# Mutating a minibinder against ribonuclease VapC

The target, ribonuclease VapC from Actinomycetospora: MIVLDTNVVSDLARHRRPVALDDWIATEVDDIAVSAVSIAEVEAGIAIMPVGARREGVDGDVRFVVDDVLEGNVIDFDRAAAEQYGAVVAARRAAGRPISVPDAQIAAICRARGATLATRNTRDFEHTGVTVFDPSS

The starting 78-residue minibinder: QHRGFLFAINPFRHARKTILKNPGLSRAEKQAIADAALADVRARLDAMDDDDDDDDEAEYIREGVEENRELLQALVDQ

This is the structural model for those sequences.
Amino acid sequence: MIVLDTNVVSDLARHRRPVALDDWIATEVDDIAVSAVSIAEVEAGIAIMPVGARREGVDGDVRFVVDDVLEGNVIDFDRAAAEQYGAVVAARRAAGRPISVPDAQIAAICRARGATLATRNTRDFEHTGVTVFDPSS
Amino acid sequence: QHRGFLFAINPFRHARKTILKNPGLSRAEKQAIADAALADVRARLDAMDDDDDDDDEAEYIREGVEENRELLQALVDQ
């Protein structure tokens, strides 16, 4: 299982994106999902946009990514993920590299599922115990 | 709202994943899945409202559709 970080979902929703990202999506055979944490981040970003055609278009593009490209595969921050969260925060603190709450929750979801994380910001997930890669590199 | 490349090729992606997840399918069953995906791709291409005829984008989509159709057929023929 591969979990997409917020920035990868946003990239898939945009009109212009790296060809490498399209090629990776087209050829990847493993299940691809997004966390509810990333959905919350995207929804918050949409909600603060001015009401109008652009906001409606972005909302539709995100819905297309989640519902069609990802086949509705959304992974919750559940009890099993919550039980991984402390280890993520502690490892980052021990490394002198504090992690944001959303990123720690995403890492905890990936740990609980044994999932690989696709992100453009691989440094943000160092020392989390999660295998990460940038699908647009 | 942009639905270009991924919108066009997603039925092929989904069909390939379905075949790979179900190794017990017969060749005839795999071919039926591939044929349904092709019909869906063709319907999606017809439904695409492209007032912005970018020849480079149209070529990119066409090449992606052909490549993904070939990948799917190769999997059926295994």

The site combined hydrophobic target residues (Ile25, Ala26, Val29, Phe64, Val69) with acidic ones (Asp22, Asp31, Asp68, Glu71). The binder lay against it mainly through its first helix. All structures and binding outcomes here were predicted from computed interfaces, not measured.

## L6Q

L6Q was predicted to be harmful relative to the starting design. Binder Leu6, in the first helix, had nestled among target Arg17, Ile25, Phe64 and Val69. The mutant could not be reliably placed, perhaps because a polar amide suits this largely greasy patch poorly.

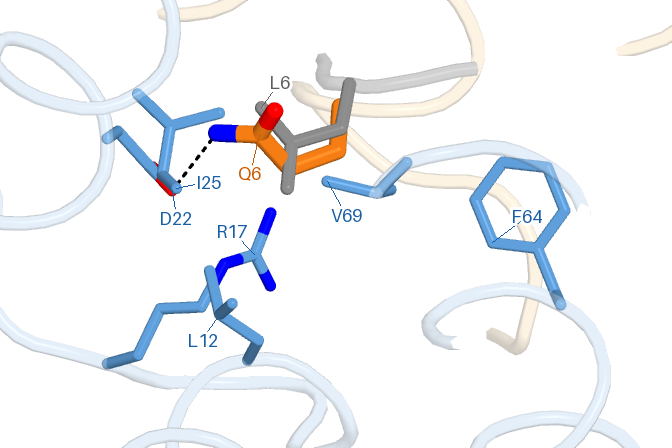
L6Q near target Arg17, Ile25, Phe64 and Val69, with the old side chain gray, the new one orange and target residues blue. In every panel, a dashed line is a polar contact in that particular model; a bond that most other predictions lack is treated as absent in the text.

## N68W

The prediction for N68W was also harmful. Binder Asn68, in the third helix, had only grazed target Ala26. Tryptophan may have been too bulky there, but the mutant's position was too uncertain to tell.

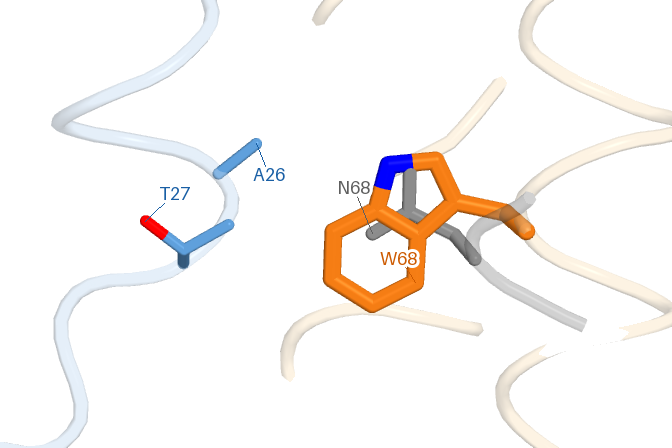
N68W beside target Ala26 and Thr27.

## Q1M, L6I and R13Y

Together, Q1M, L6I and R13Y were predicted to be very harmful. Binder Gln1 had merely brushed target Asp61, whereas Leu6 filled the hydrophobic patch and Arg13 hydrogen-bonded to the backbone of target Ile25 and Val69. No dependable arrangement emerged. Isoleucine branches closer to the backbone than leucine, and tyrosine lacks arginine's multiple hydrogen-bond donors, so either could have contributed.

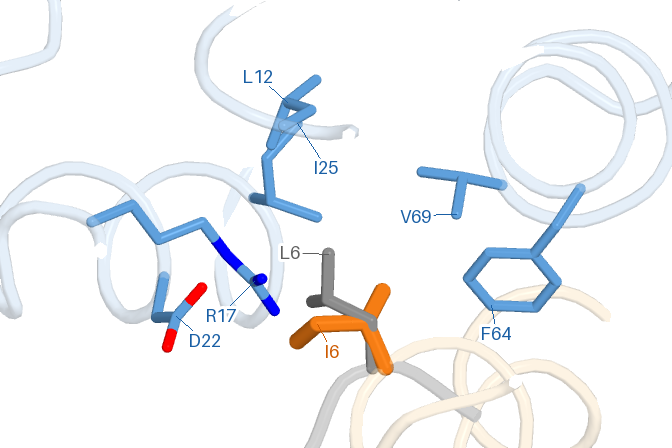
L6I laid onto the earlier pose, near target Leu12, Ile25, Phe64 and Val69.

## Q1K, R16E and N68Y

Combining Q1K, R16E and N68Y was likewise predicted to be very harmful. Binder Gln1 and Asn68 had been peripheral, but Arg16 had hydrogen-bonded to the backbone of target Ala26 and Thr27. Glutamate cannot donate such bonds, although with three mutations and no trustworthy pose, the cause remained open.

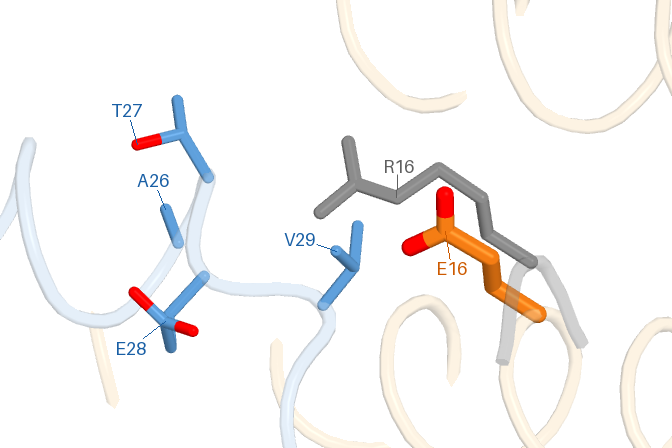
R16E near target Ala26, Thr27, Glu28 and Val29.

## N10T

N10T was predicted to be very helpful and became the best design so far. In the first helix, binder Asn10 had hydrogen-bonded to target Asp68; Thr10 rested against it instead. Binder Leu6 now reached target Leu12, while binder Arg13 and His14 gained hydrogen bonds to the backbone of target Glu28 and Val69, respectively. Arg13 lost its packing against target Ile25. The shorter side chain may have let the helix settle better.

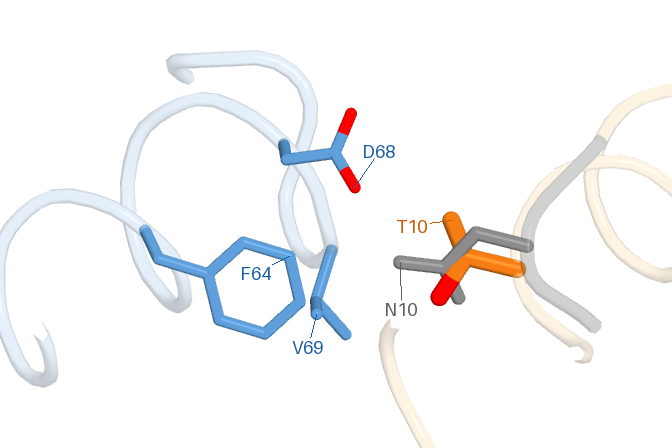
N10T beside target Phe64, Asp68 and Val69.

## F5R and R16S

Added to the N10T design, F5R and R16S were predicted to be very harmful. Binder Phe5 had lain against target Asp22 and Ala26; Arg5 instead formed a salt bridge with target Asp23. Ser16 kept none of Arg16's contacts with target Ala26 and Thr27. The new charge pair apparently could not repay these losses.

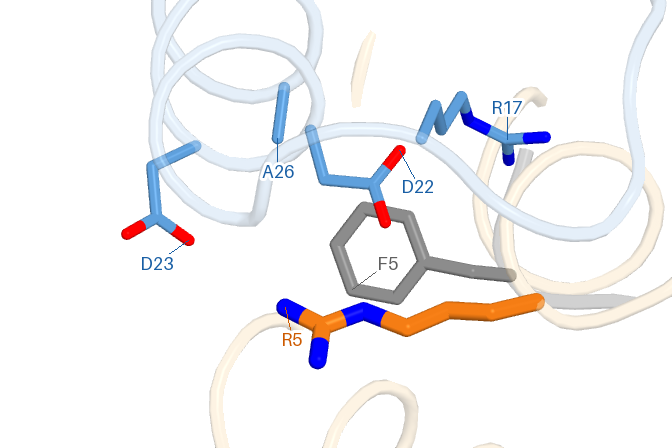
F5R near target Asp22, Asp23 and Ala26.

## Q1H

Q1H was predicted to be harmless, with no gain, and was not kept. At the binder's tip, glutamine had skimmed target Asp61, and histidine made no lasting contact.

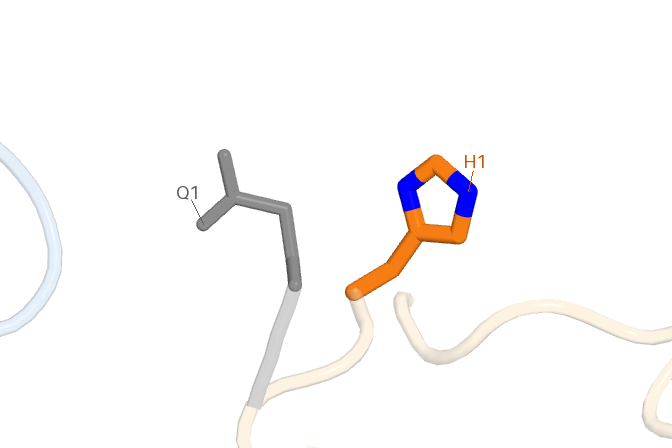
Q1H with the old binder laid onto the new pose and no target residue close enough to draw.

## F7Y and D53I

The pair F7Y and D53I was predicted to be helpful, and both were carried forward. Binder Tyr7 leaned on target Phe64 just as Phe7 had, preserving the aromatic pairing. Loop position 53 had no persistent target contact as aspartate or isoleucine. The contacts did not explain the gain.

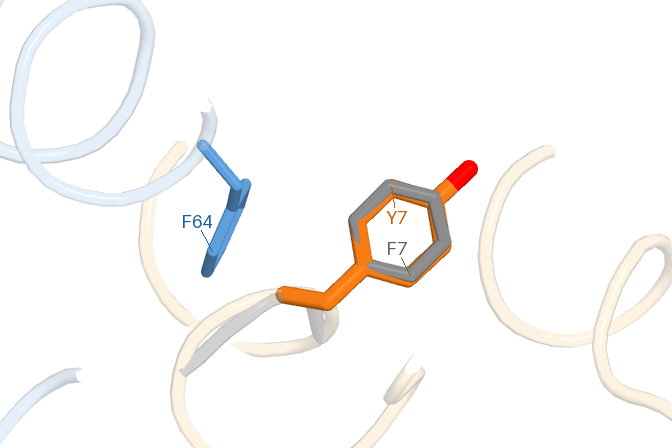
F7Y against target Phe64.

## R13E, K17S and K21F

R13E, K17S and K21F together were predicted to be very harmful. In the best design so far, binder Arg13 hydrogen-bonded to the backbone of target Ile25, Glu28, Asp30 and Val69. Binder Lys17 formed salt bridges with target Asp31 and Glu71, and Lys21 with Asp31. The mutant found no convincing pose, plausibly because it removed positive charges and added a negative one opposite an acidic surface.

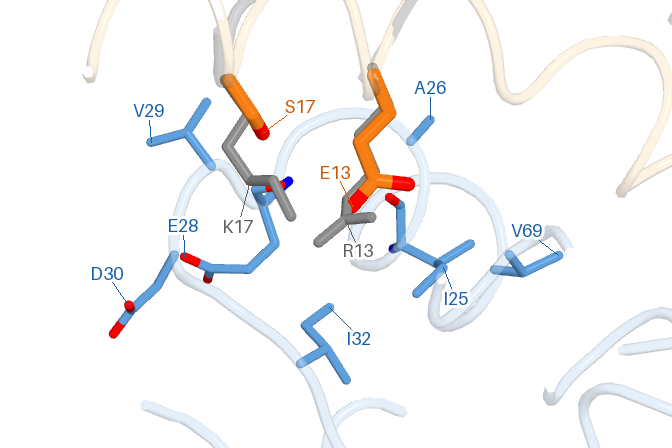
R13E and K17S laid onto the earlier pose, near target Ile25, Glu28, Asp30 and Val69.

## Q1H

In the updated design, Q1H was again predicted to be harmless and was left behind. Binder His1 only grazed target Gly57 and Asp61, much as glutamine had grazed Asp61.

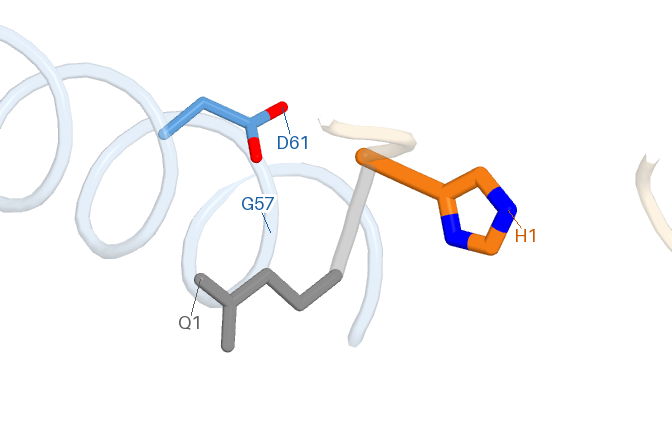
Q1H near target Gly57 and Asp61, with the old binder laid onto the new pose.

## E57Y

E57Y came out as harmful in the prediction. In the binder's third helix, Glu57 had brushed target His15, while Tyr57 brushed target Arg17. Binder His2 also gained contact with target Phe64. These small shifts offered no clear explanation.

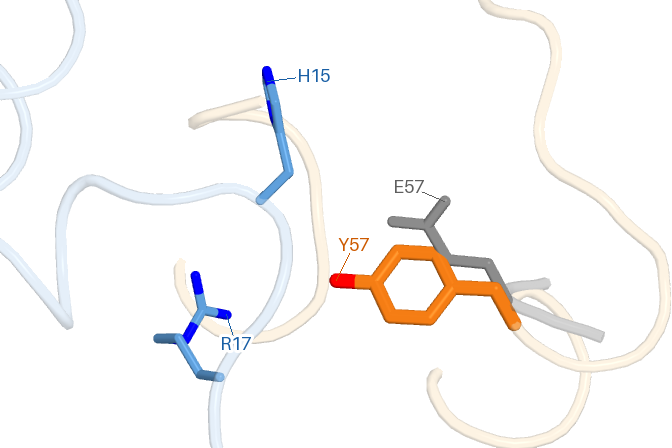
E57Y near target His15 and Arg17.

## F5S and R62E

F5S with R62E was predicted to be very harmful. Binder Ser5 lost the ring's contacts with target Asp22 and Ala26, while position 62 engaged the target in neither form. Binder Leu6 gained target Val69, but Ile9 lost target Ala26 and Arg13 lost its bonds to target Glu28 and Val69. The ring may steady the helix, though Phe5 was never mutated alone.

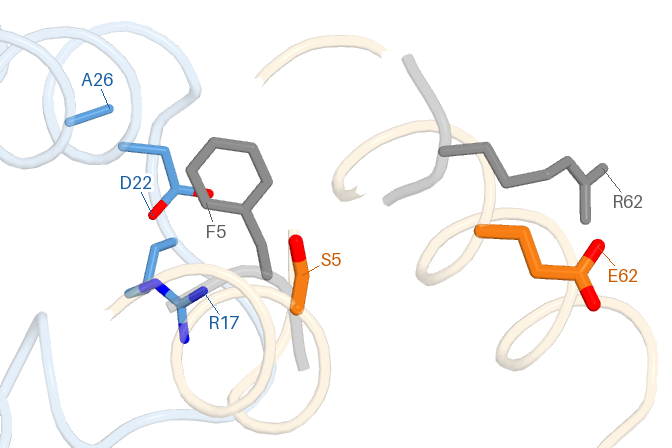
F5S and R62E, with target Arg17, Asp22 and Ala26.

## R62L, E66R and L75A

R62L, E66R and L75A were jointly predicted to be helpful, giving a new best design so far. None of these third-helix positions held a target contact before or after. Binder Lys21 gained a salt bridge with target Asp30, so the benefit may have been indirect.

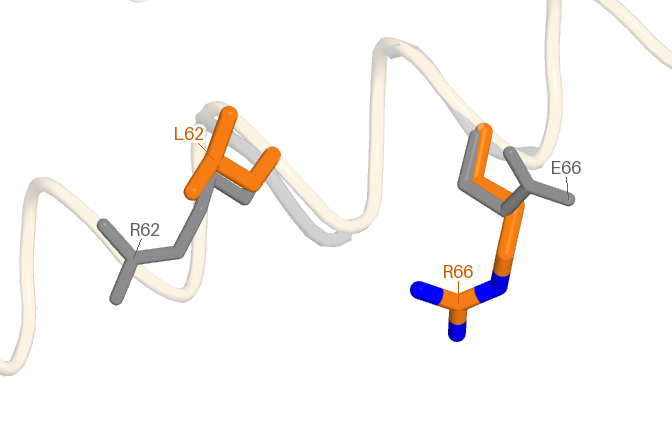
R62L and E66R, with no target residue close enough to draw.

## L6R

For L6R, the predicted effect was very harmful. Binder Leu6 had touched target Leu12, Arg17 and Phe64. Arg6 hydrogen-bonded to the backbone of target Arg14, but left Leu12 and Phe64 and put its positive charge beside target Arg17. Lost hydrophobic contact and repulsion probably outweighed that bond and a new salt bridge from binder Arg3 to target Asp61.

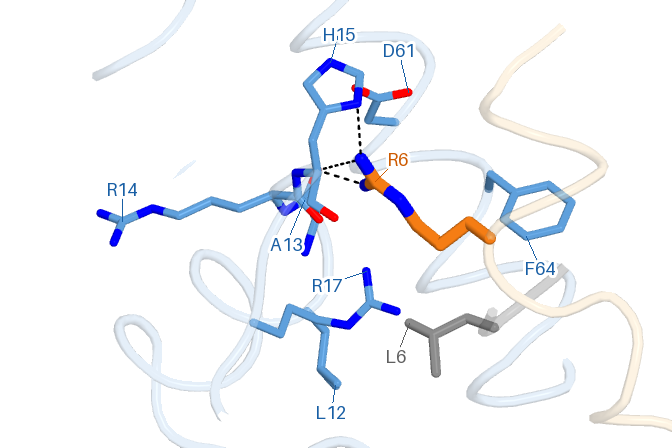
L6R among target Leu12, Arg14, Arg17 and Phe64.

## D49E

D49E was predicted to be helpful and was kept. Position 49, in the binder's second helix, made no steady contact with either side chain. Binder Gln1 gained contact with target Gly60, while His2 lost its hydrogen bond to target His15. Glutamate favors helices more than aspartate does, which might matter, but the contacts gave no clear reason.

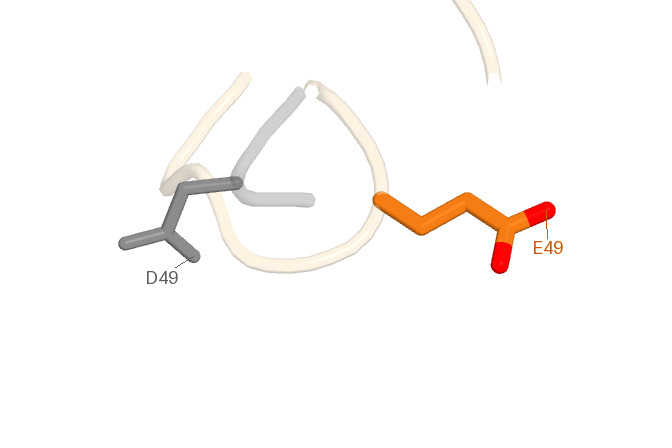
D49E with the old binder laid onto the new pose and no target residue close enough to draw.

## R16E

On its own, R16E was predicted to be very harmful. Binder Arg16 had hydrogen-bonded to the backbone of target Thr27; Glu16 only skimmed target Val29. Amid other shifts, binder Arg13 lost its bond to target Asp30 and Lys17 its salt bridge with target Glu71. As with the earlier glutamate and serine mutants, losing a long, positive hydrogen-bond donor seemed costly.

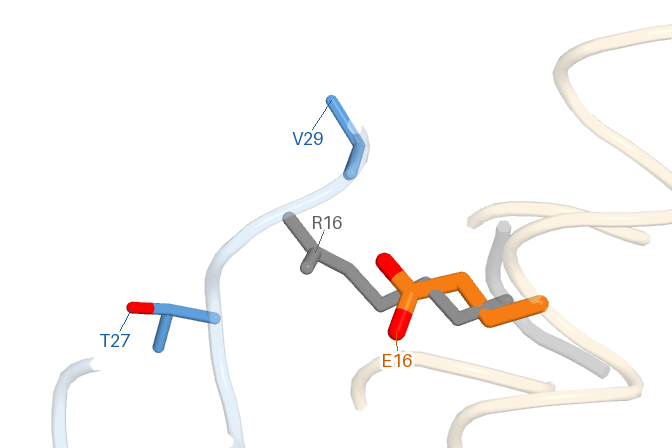
R16E near target Thr27 and Val29.

## What the target wants

The best design overall carried F7Y, N10T, D49E, D53I, R62L, E66R and L75A: QHRGFLYAITPFRHARKTILKNPGLSRAEKQAIADAALADVRARLDAMEDDDIDDDEAEYILEGVRENRELLQAAVDQ

It was predicted to be far better than the start, with a confidently modelled interface.

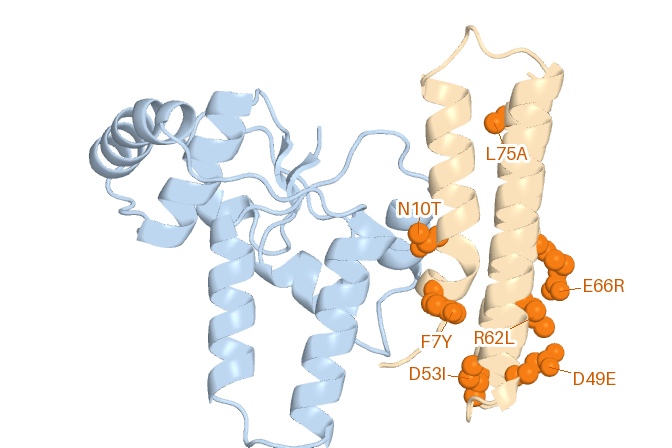
The final complex, target pale blue and binder pale orange, with side chains that differ from the start as orange spheres.

The predictions favor a first helix that combines close packing with positive charge. For packing, they favor binder Phe5 over target Asp22 and Ala26, Leu6 in the hydrophobic patch, an aromatic ring at position 7 against target Phe64, and compact Thr10 beside target Asp68.

Further along, they favor binder Arg13 and Arg16 donating hydrogen bonds to the target backbone, with Lys17 and Lys21 facing target Asp30, Asp31 and Glu71. Of these, only Arg16 was mutated alone.

They disfavor polar or charged residues at binder position 6, glutamate at 16, bulky rings at 57 and 68, and probably losing the ring at 5.